Engineer: The target is an excisionase family DNA-binding protein from Halalkalibacter oceani: MYVTVAELAEYLELPEAYLQQQIQLGHIKAFHDGKQQLINRDQFMWHKEQLDVKRKQLAAEMEEPLPEDWDAKDED

The starting antibody Fv is: VH: QVQLVQSGAEVKKPGSSVKVSCKASGYSFEYSIINWVRQAPGQGLEWIGQIDLYIDDINYNAKFQGRVTITVDKSTTTAYMELSSLRSEDTAVYFCAGSPVPTGGYGMHYWGQGTTVTVSS VL: DIQMTQSPSSLSASVGDRVTITCKASQDISDYLAWYQQKPGKAPKFLIYYADNLAWGVPDRFSGSGSGTDFTLTISSLQPEDFATYFCQQARSNPFTFGQGTKLEIK

Here is the predicted structure of the unmutated complex.
């Protein structure tokens, strides 16, 4: 699944400026479709899973509701 | 320019501890994973553990659980790995390896020069 | 633990040859596989991540393929500087295990 840098930043909870830097350094491969940069999101599923697990752990310890913008899988 | 510079070689007696340092520069330390990997003479590579500085998570290889401690000093961008109760089979070159998130779960991008630890009586 | 088994353990080849090294996981690791090159006395060098993505600055004569349990590193036209030991590494689950290595010797 290909997404924009802004969409990837929201998905991974990372600053867009940081992701732009990672693309410039060659750590993240980006493809340009003639309009904008696109990135294959599927390669970051492991990071997303670790992030979601950690967010749930922290929320449970603090008894805090998870943010609505957390686009986690509905598994717990 | 990304660099990981490790502390110097160590010679240790069985039963003692060693603490290896790894100073990182040239990238965003707060958005990185620092792995520790060792290589015994003439052997392959063995993962010891990691610290993910973005989500504040530490993971150890169960083989080393109870003997290894990974820490960081964010003010000096330095990671540490301490291995206790040393045995002769712990003789190896110890590497730190840095991975920028989010690709850090897919491989170890930058490697320190290695620290030789020799455990002998 | 997921065991990573490389074949062959060593091989000799000439400059210009096509070389193939395989790596087999003891269970499904999806595409969570990396390849490294290591020369004597040096730290490993990152080559390939996510099974088939070249790391920055790696020559395009290197390629990776495979998914699940069976993976391949290919060097399409061997160069003198490719003399090294190559390791695969699974990044699916703790502990992140490496293959035993494949030593590539240049004739």
């Amino acid at each position: 699944m290909y997404v924009t840098v802004a969409e990837l930043a929201e998905y991974l909870e990372l600053p867009e400026a940081y992701l732009q830097q990672q693309i410039q350094l060659g750590h993240i491969k980006a493809f340009h479709d003639g309009k904008q940069q696109l990135i294959n999101r599927d390669q970051f599923m492991w990071h997303k899973e670790q992030l979601d697990v950690k967010r749930k752990q922290l929320a449970a310890e603090m008894e805090e509701p998870l943010p609505e913008d957390w686009d986690a899988k509905d598994e717990d | 320019q990304v660099q990981l510079v490790q502390s110097g070689a160590e010679v240790k007696k069985p039963g003692s501890s060693v603490k290896v340092s790894c100073k990182a520069s040239g990238y965003s330390f707060e958005y990185s994973i620092i792995n520790w990997v060792r290589q015994a003479p003439g052997q392959g590579l063995e993962w010891i553990g990691q610290i993910d500085l973005y989500i504040d998570d530490i993971n150890y290889n169960a083989k080393f659980q109870g003997r290894v401690t990974i820490t960081v000093d964010k003010s000096t961008t330095t990671a540490y790995m301490e291995l206790s109760s040393l045995r002769s089979e712990d003789t190896a070159v110890y590497f730190c390896a840095g991975s920028p998130v989010p690709t850090g779960g897919y491989g170890m991008h930058y490697w320190g020069q290695g620290t030789t630890v020799t455990v002998s009586s | 633990d997921i065991q990573m088994t490389q074949s062959p353990s060593s091989l000799s080849a000439s400059v210009g040859d096509r070389v193939t090294i395989t790596c087999k996981a003891s269970q499904d690791i999806s595409d969570y596989l990396a390849w490294y090159q290591q020369k004597p006395g040096k730290a490993p060098k990152f080559l390939i991540y996510y099974a088939d993505n070249l790391a920055w600055g790696v020559p395009d004569r290197f390629s990776g393929s495979g998914s699940g349990t069976d993976f391949t590193l290919t060097i399409s036209s061997l160069q003198p500087e490719d003399f090294a030991t190559y390791f695969c590494q699974q990044a699916r689950s703790n502990p992140f295990t490496f293959g035993q290595g494949t030593k590539l010797e240049i004739k």

Where do they meet?

Analyst: Heavy CDR-H3 reaches into a largely hydrophobic patch formed by target L12, L14, Y18, L19, I28, F44 and H47, with other loops around it. Numbering is sequential along each chain; residues marked heavy or light are the antibody's, and the rest are the target's. All structures and outcomes here are predicted, not measured.

Engineer: I only have budget for variants that improve binding. Does heavy Y54T with heavy P102L qualify?

Analyst: It doesn't; predicted binding drops sharply. In the baseline, heavy Y54 in CDR-H2 touches L14 and hydrogen-bonds to the E13 backbone, while heavy P102 sits in the hydrophobic patch. The variant cannot be placed reliably, and neither edit can be singled out.

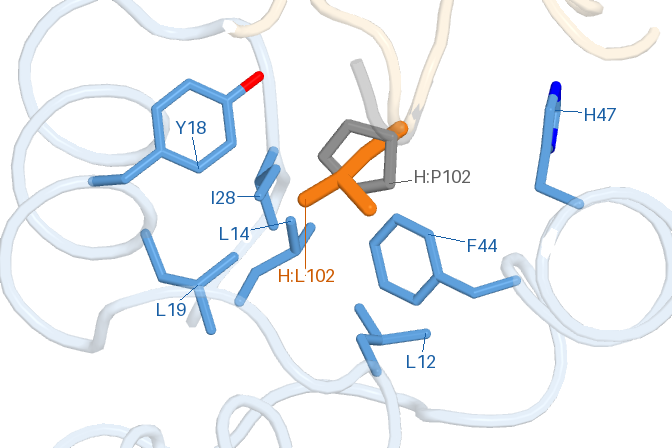
Heavy P102L near L14, I28 and F44, with the old side chain gray, the new one orange and target residues blue. These views use one predicted model apiece and draw its polar contacts as dashes; the text goes by what most predictions agree on, which may be fewer bonds.

Engineer: Quick sanity check on heavy Y31K, heavy Y54E and heavy I55Q: gain, loss, or wash?

Analyst: A large predicted loss. Heavy Y31 in CDR-H1 lies against L14, P15 and Y18, heavy Y54 against L14, and heavy I55 against Q50 and L51. Charged and polar replacements probably suit this greasy surface poorly, though no dependable pose emerges.

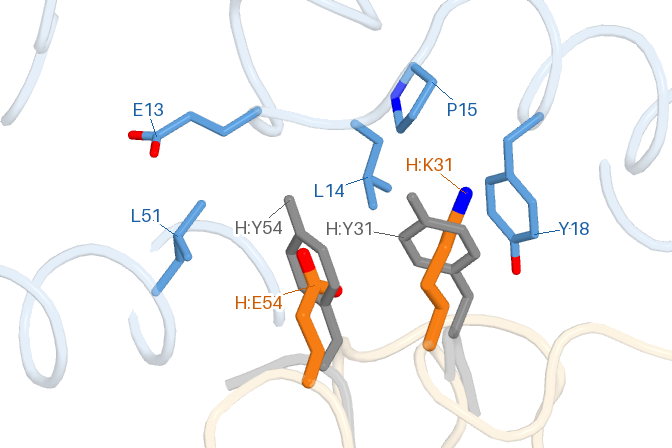
Heavy Y31K and heavy Y54E, laid onto the baseline pose, near E13, L14 and Y18.

Engineer: Characterise the effect of heavy I55Y, heavy V101L and heavy Y110N on binding.

Analyst: Neutral: modelled binding is about the same, so the baseline stays. Heavy Y55 adds hydrogen bonds to H47 and the L12 backbone. In CDR-H3, however, heavy L101 loses packing against Y18, and heavy N110 gives up the tyrosine's hydrogen bond and packing with H27. These changes may cancel.

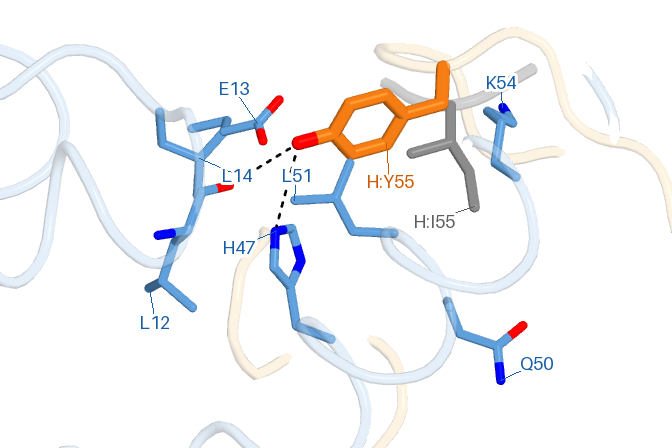
Heavy I55Y near L12, H47 and L51.

Engineer: Characterise the binding outcome of heavy H109G.

Analyst: Impaired binding is predicted. Heavy H109 rests against H27. Glycine removes that side chain and may loosen CDR-H3, but the variant's placement is too uncertain to tell.

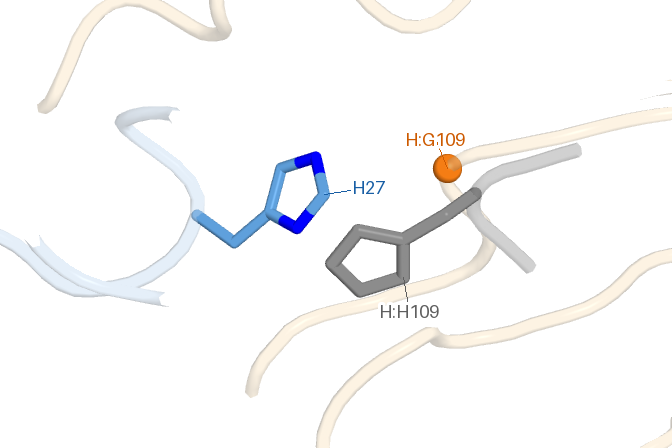
Heavy H109G beside H27.

Engineer: I'm worried heavy P102V with heavy Y106F might wreck binding. Should I be?

Analyst: No, predicted binding improves greatly, and this becomes the baseline. Heavy V102 keeps L14, L19, I28 and F44, exchanging L12 and H47 for Y18 and Q22. Heavy F106, also in CDR-H3, still meets Q43 and F44, but loses the W46 contact and tyrosine's hydrogen bonds to the target backbone. Valine may fit the patch better, though the trial doesn't separate the edits.

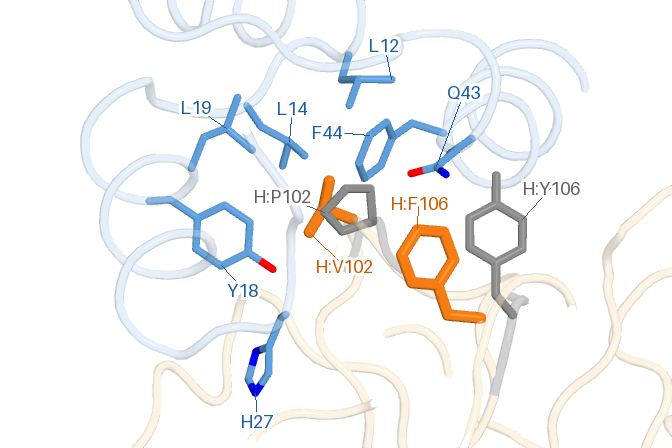
Heavy P102V and heavy Y106F near L14, Y18, Q43 and F44.

Engineer: Statement: heavy F106R, heavy H109L and light A91F together would impair recognition. True?

Analyst: True, computed recognition is badly impaired. Heavy R106 leaves Q43 and F44 to hydrogen-bond to the H27 backbone, and heavy V102 loses L14 and Y18. Heavy L109 only grazes H27, while light 91 in CDR-L3 just brushes W46 either way. Losing the ring at heavy 106 may unsettle the loop.

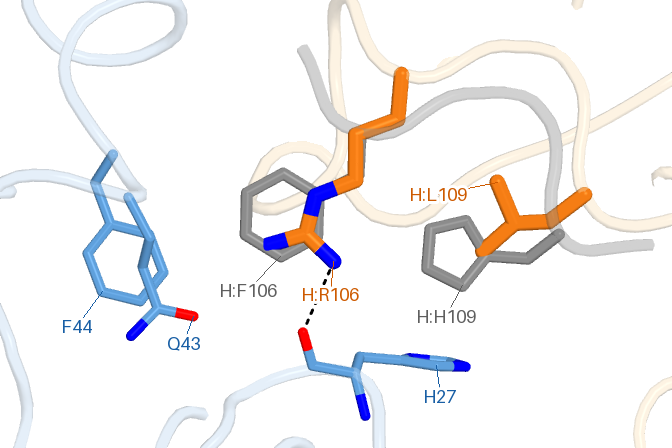
Heavy F106R and heavy H109L near H27, Q43 and F44.

Engineer: My budget covers only improvements. Does light R92H qualify?

Analyst: It doesn't; expected binding goes down. Light R92 in CDR-L3 forms a salt bridge with E49. Histidine, shorter and mostly neutral, holds no lasting contact.

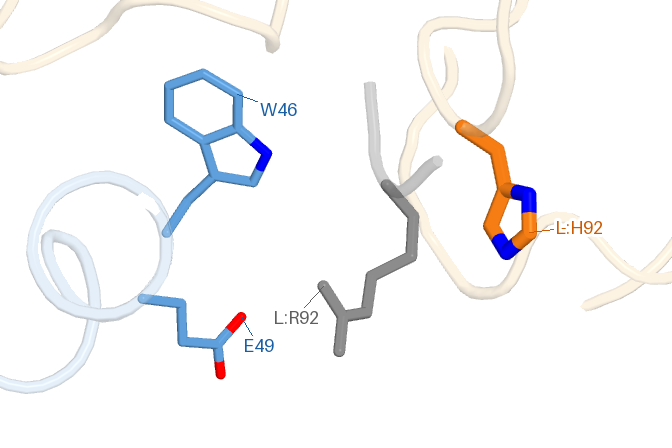
Light R92H near W46 and E49.

Engineer: Heavy Y54S, heavy D57Q and heavy G104L: gain, loss, or wash?

Analyst: A large loss, as modelled. The edits remove heavy Y54's ring from L14 and H47, neutralise heavy D57, which pairs with K54, and add bulk where heavy G104 in CDR-H3 skims W46. Any could matter, and there is no trustworthy pose to consult.

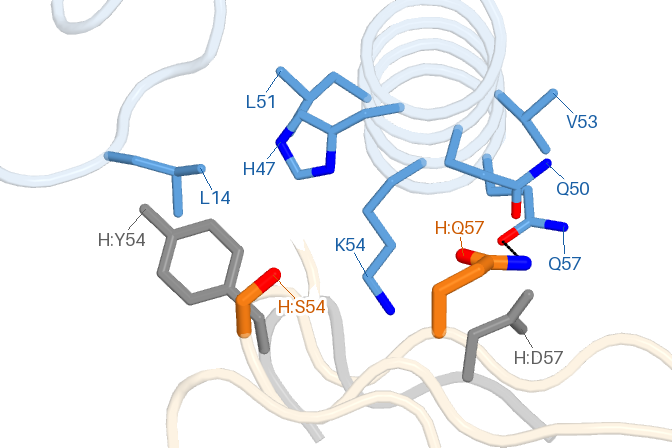
Heavy Y54S and heavy D57Q near L14, H47 and K54.

Engineer: Characterise the effect of heavy P100E.

Analyst: Unfavourable: predicted binding suffers. This CDR-H3 proline lies against Q22 and H27. Glutamate hydrogen-bonds to Y18 and Q22 but loses H27. The new bonds may not repay partly burying a charge and giving up proline's rigidity.

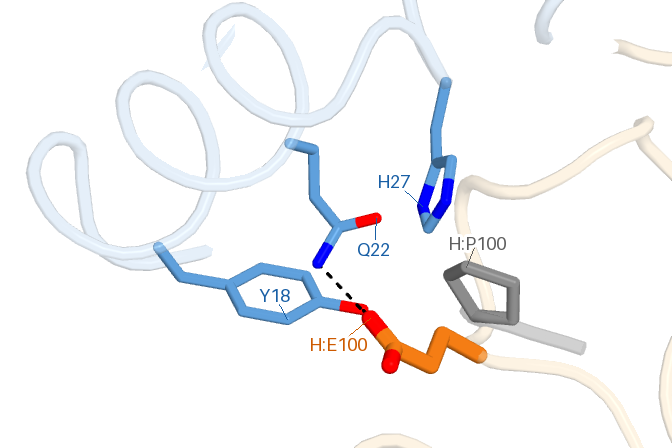
Heavy P100E near Y18, Q22 and H27.

Engineer: Characterise the binding outcome of heavy D52N.

Analyst: Improved binding is predicted, and the edit joins the baseline. Neither residue at this CDR-H2 position consistently touches the target, so contacts don't explain the gain.

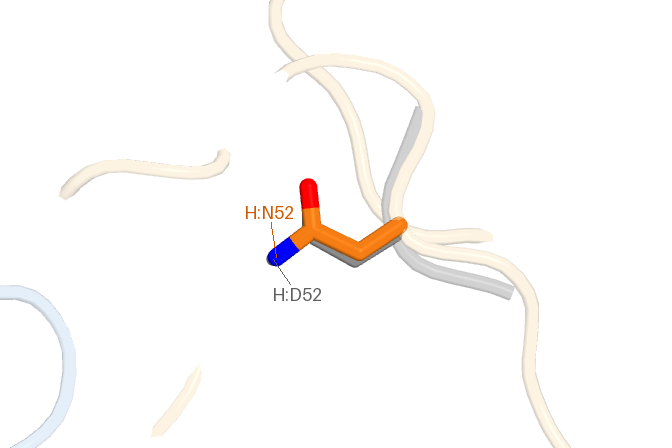
Heavy D52N, with no target residue close enough to draw.

Engineer: I'm worried heavy G104S might wreck binding. Should I be?

Analyst: Yes, binding is predicted to worsen greatly. Glycine brushes W46, and serine brushes H47 too. Elsewhere, heavy I33 loses W46 and heavy D57 loses its salt bridge with K54. Even a small side chain here may shift how the antibody sits.

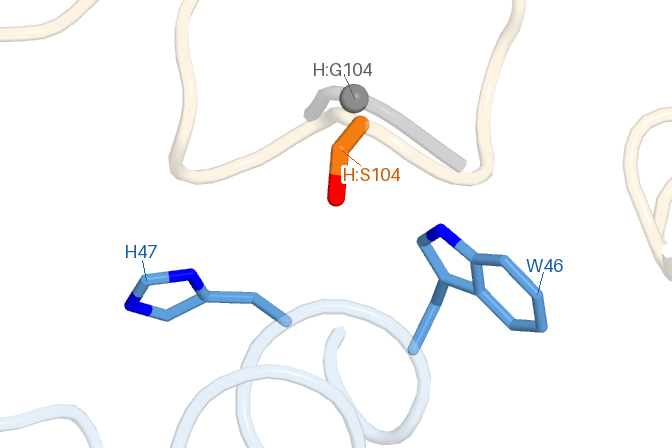
Heavy G104S near W46 and H47.

Engineer: Statement: heavy H109L, light L54D and light N94R together would impair recognition. True?

Analyst: Not true; modelled recognition improves, and all three enter the baseline. Light R94 in CDR-L3 hydrogen-bonds to Q50, where the shorter asparagine has no stable contact. Heavy L109 stays against H27, which heavy T103 now also meets. Light 54 in CDR-L2 only skirts K29 either way. The new bond may help, but no edit is isolated.

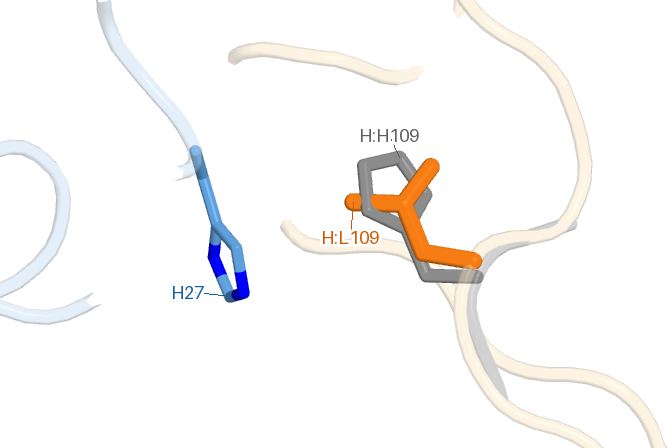
Heavy H109L beside H27.

Engineer: Does heavy F106N qualify for my improvements-only budget?

Analyst: It doesn't; computed binding goes down. Asparagine gives up the ring's packing against Q43 and F44 and hardly reaches H27. New light-chain contacts with K29 and W46 apparently don't compensate, suggesting this spot prefers an aromatic ring.

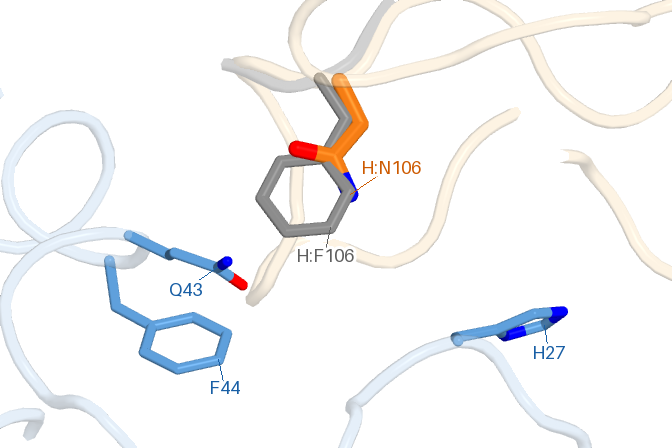
Heavy F106N near H27, Q43 and F44.

Engineer: Quick check on heavy G104P: gain, loss, or wash?

Analyst: A large predicted loss. Proline gains packing against Q43 and F44, but heavy V101 loses both its backbone hydrogen bond and its packing with Y18, and heavy Y54 loses H47. Taken with serine, this suggests the loop needs glycine's small size or backbone freedom.

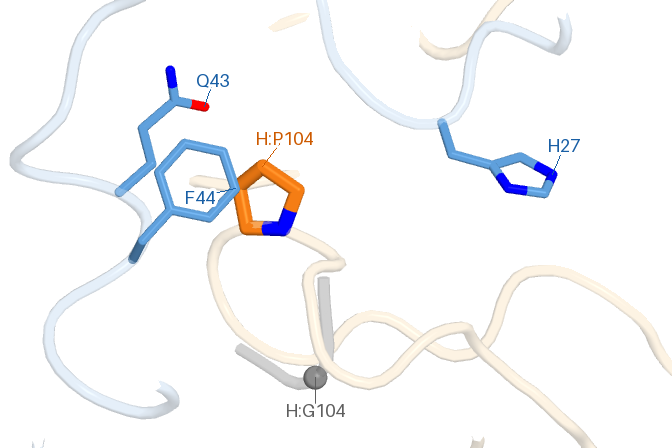
Heavy G104P near H27, Q43 and F44, with the old binder laid onto the new pose.

Engineer: Characterise the effect of light R92K.

Analyst: Neutral: expected binding is essentially unaltered, and the baseline keeps arginine. Lysine, like histidine, loses the E49 salt bridge, yet only histidine does worse. Positive charge near E49 may therefore matter more than a fixed bridge.

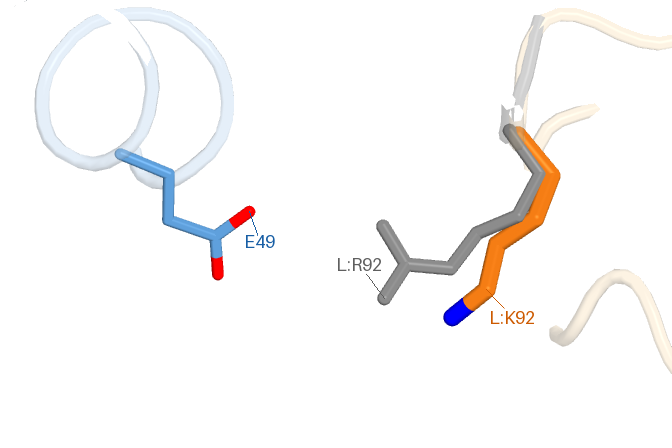
Light R92K near E49.

Engineer: Characterise the binding outcome of heavy Y31F with heavy T103Y.

Analyst: Strongly impaired binding is predicted. Heavy F31 keeps the tyrosine's contacts. Heavy Y103 in CDR-H3 adds a hydrogen bond to the H27 backbone, but heavy V102 loses L14, heavy Y54 loses L51 and heavy I33 loses W46. Bulk at heavy 103 is a plausible but unproven cause.

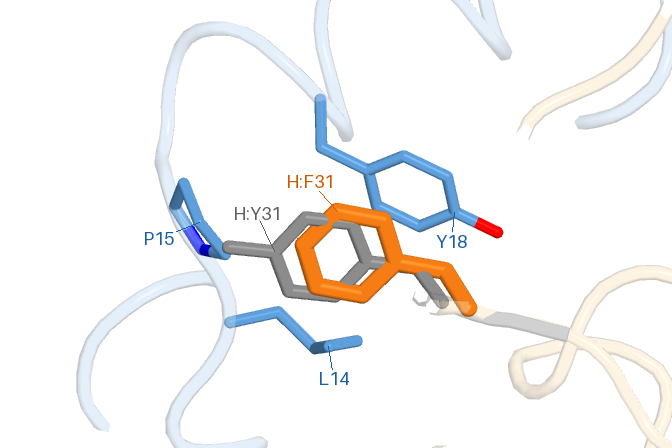
Heavy Y31F near L14, P15 and Y18.

Engineer: Should I worry that heavy G104P with heavy F106R might wreck binding?

Analyst: Yes, binding is predicted to worsen greatly. Heavy P104 takes over Q43 and F44, and heavy R106 lies against W46 instead. Heavy V101 again loses Y18, and heavy V102 loses L14. Proline alone is already very damaging, so arginine's share is unclear.

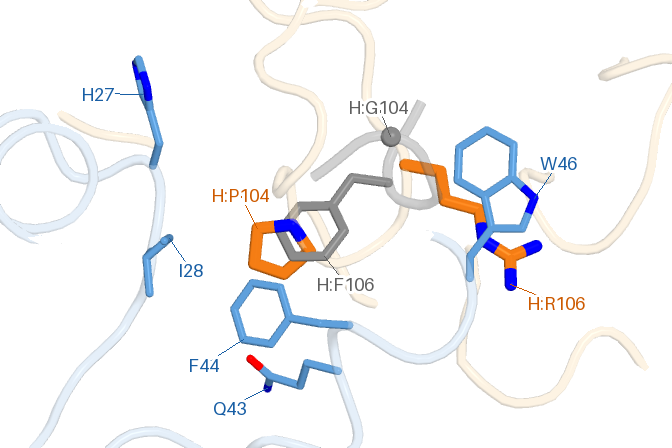
Heavy F106R and heavy G104P near Q43, F44 and W46.

Engineer: Which design comes out best?

Analyst: The one carrying heavy D52N, P102V, Y106F and H109L with light L54D and N94R. Its interface is confidently modelled, and it is predicted to bind far better than the start: VH: QVQLVQSGAEVKKPGSSVKVSCKASGYSFEYSIINWVRQAPGQGLEWIGQINLYIDDINYNAKFQGRVTITVDKSTTTAYMELSSLRSEDTAVYFCAGSPVVTGGFGMLYWGQGTTVTVSS VL: DIQMTQSPSSLSASVGDRVTITCKASQDISDYLAWYQQKPGKAPKFLIYYADNDAWGVPDRFSGSGSGTDFTLTISSLQPEDFATYFCQQARSRPFTFGQGTKLEIK

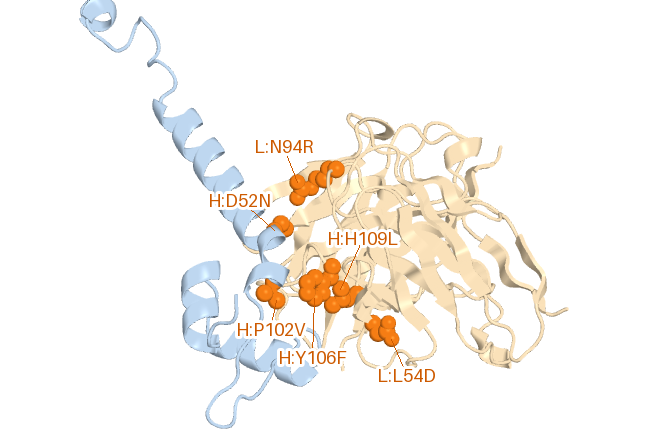
The final complex, with the target pale blue, the binder pale orange and side chains that differ from the start as orange spheres.

Engineer: So what does this target want from a binder?

Analyst: The predictions favour a hydrophobic CDR-H3: valines at heavy 101 and 102 against L14 and Y18, phenylalanine at heavy 106 against Q43 and F44, proline at heavy 100 and glycine at heavy 104. Around it, the best design keeps aromatic rings at heavy 31 and 54 and covers H27 with heavy L109 and heavy Y110, though that evidence comes mostly from combined edits.

At the polar edge, they favour positive charge at light 92 and asparagine over aspartate at heavy 52. Heavy D57 pairing with K54 and light R94 reaching Q50 may also help.

They disfavour replacing heavy G104, stripping the side chain from heavy 109, or putting polar or charged residues at heavy 100 or 106, and possibly bulk at heavy 103. Added contacts don't appear to pay when CDR-H3 loses its hold on L14 or Y18.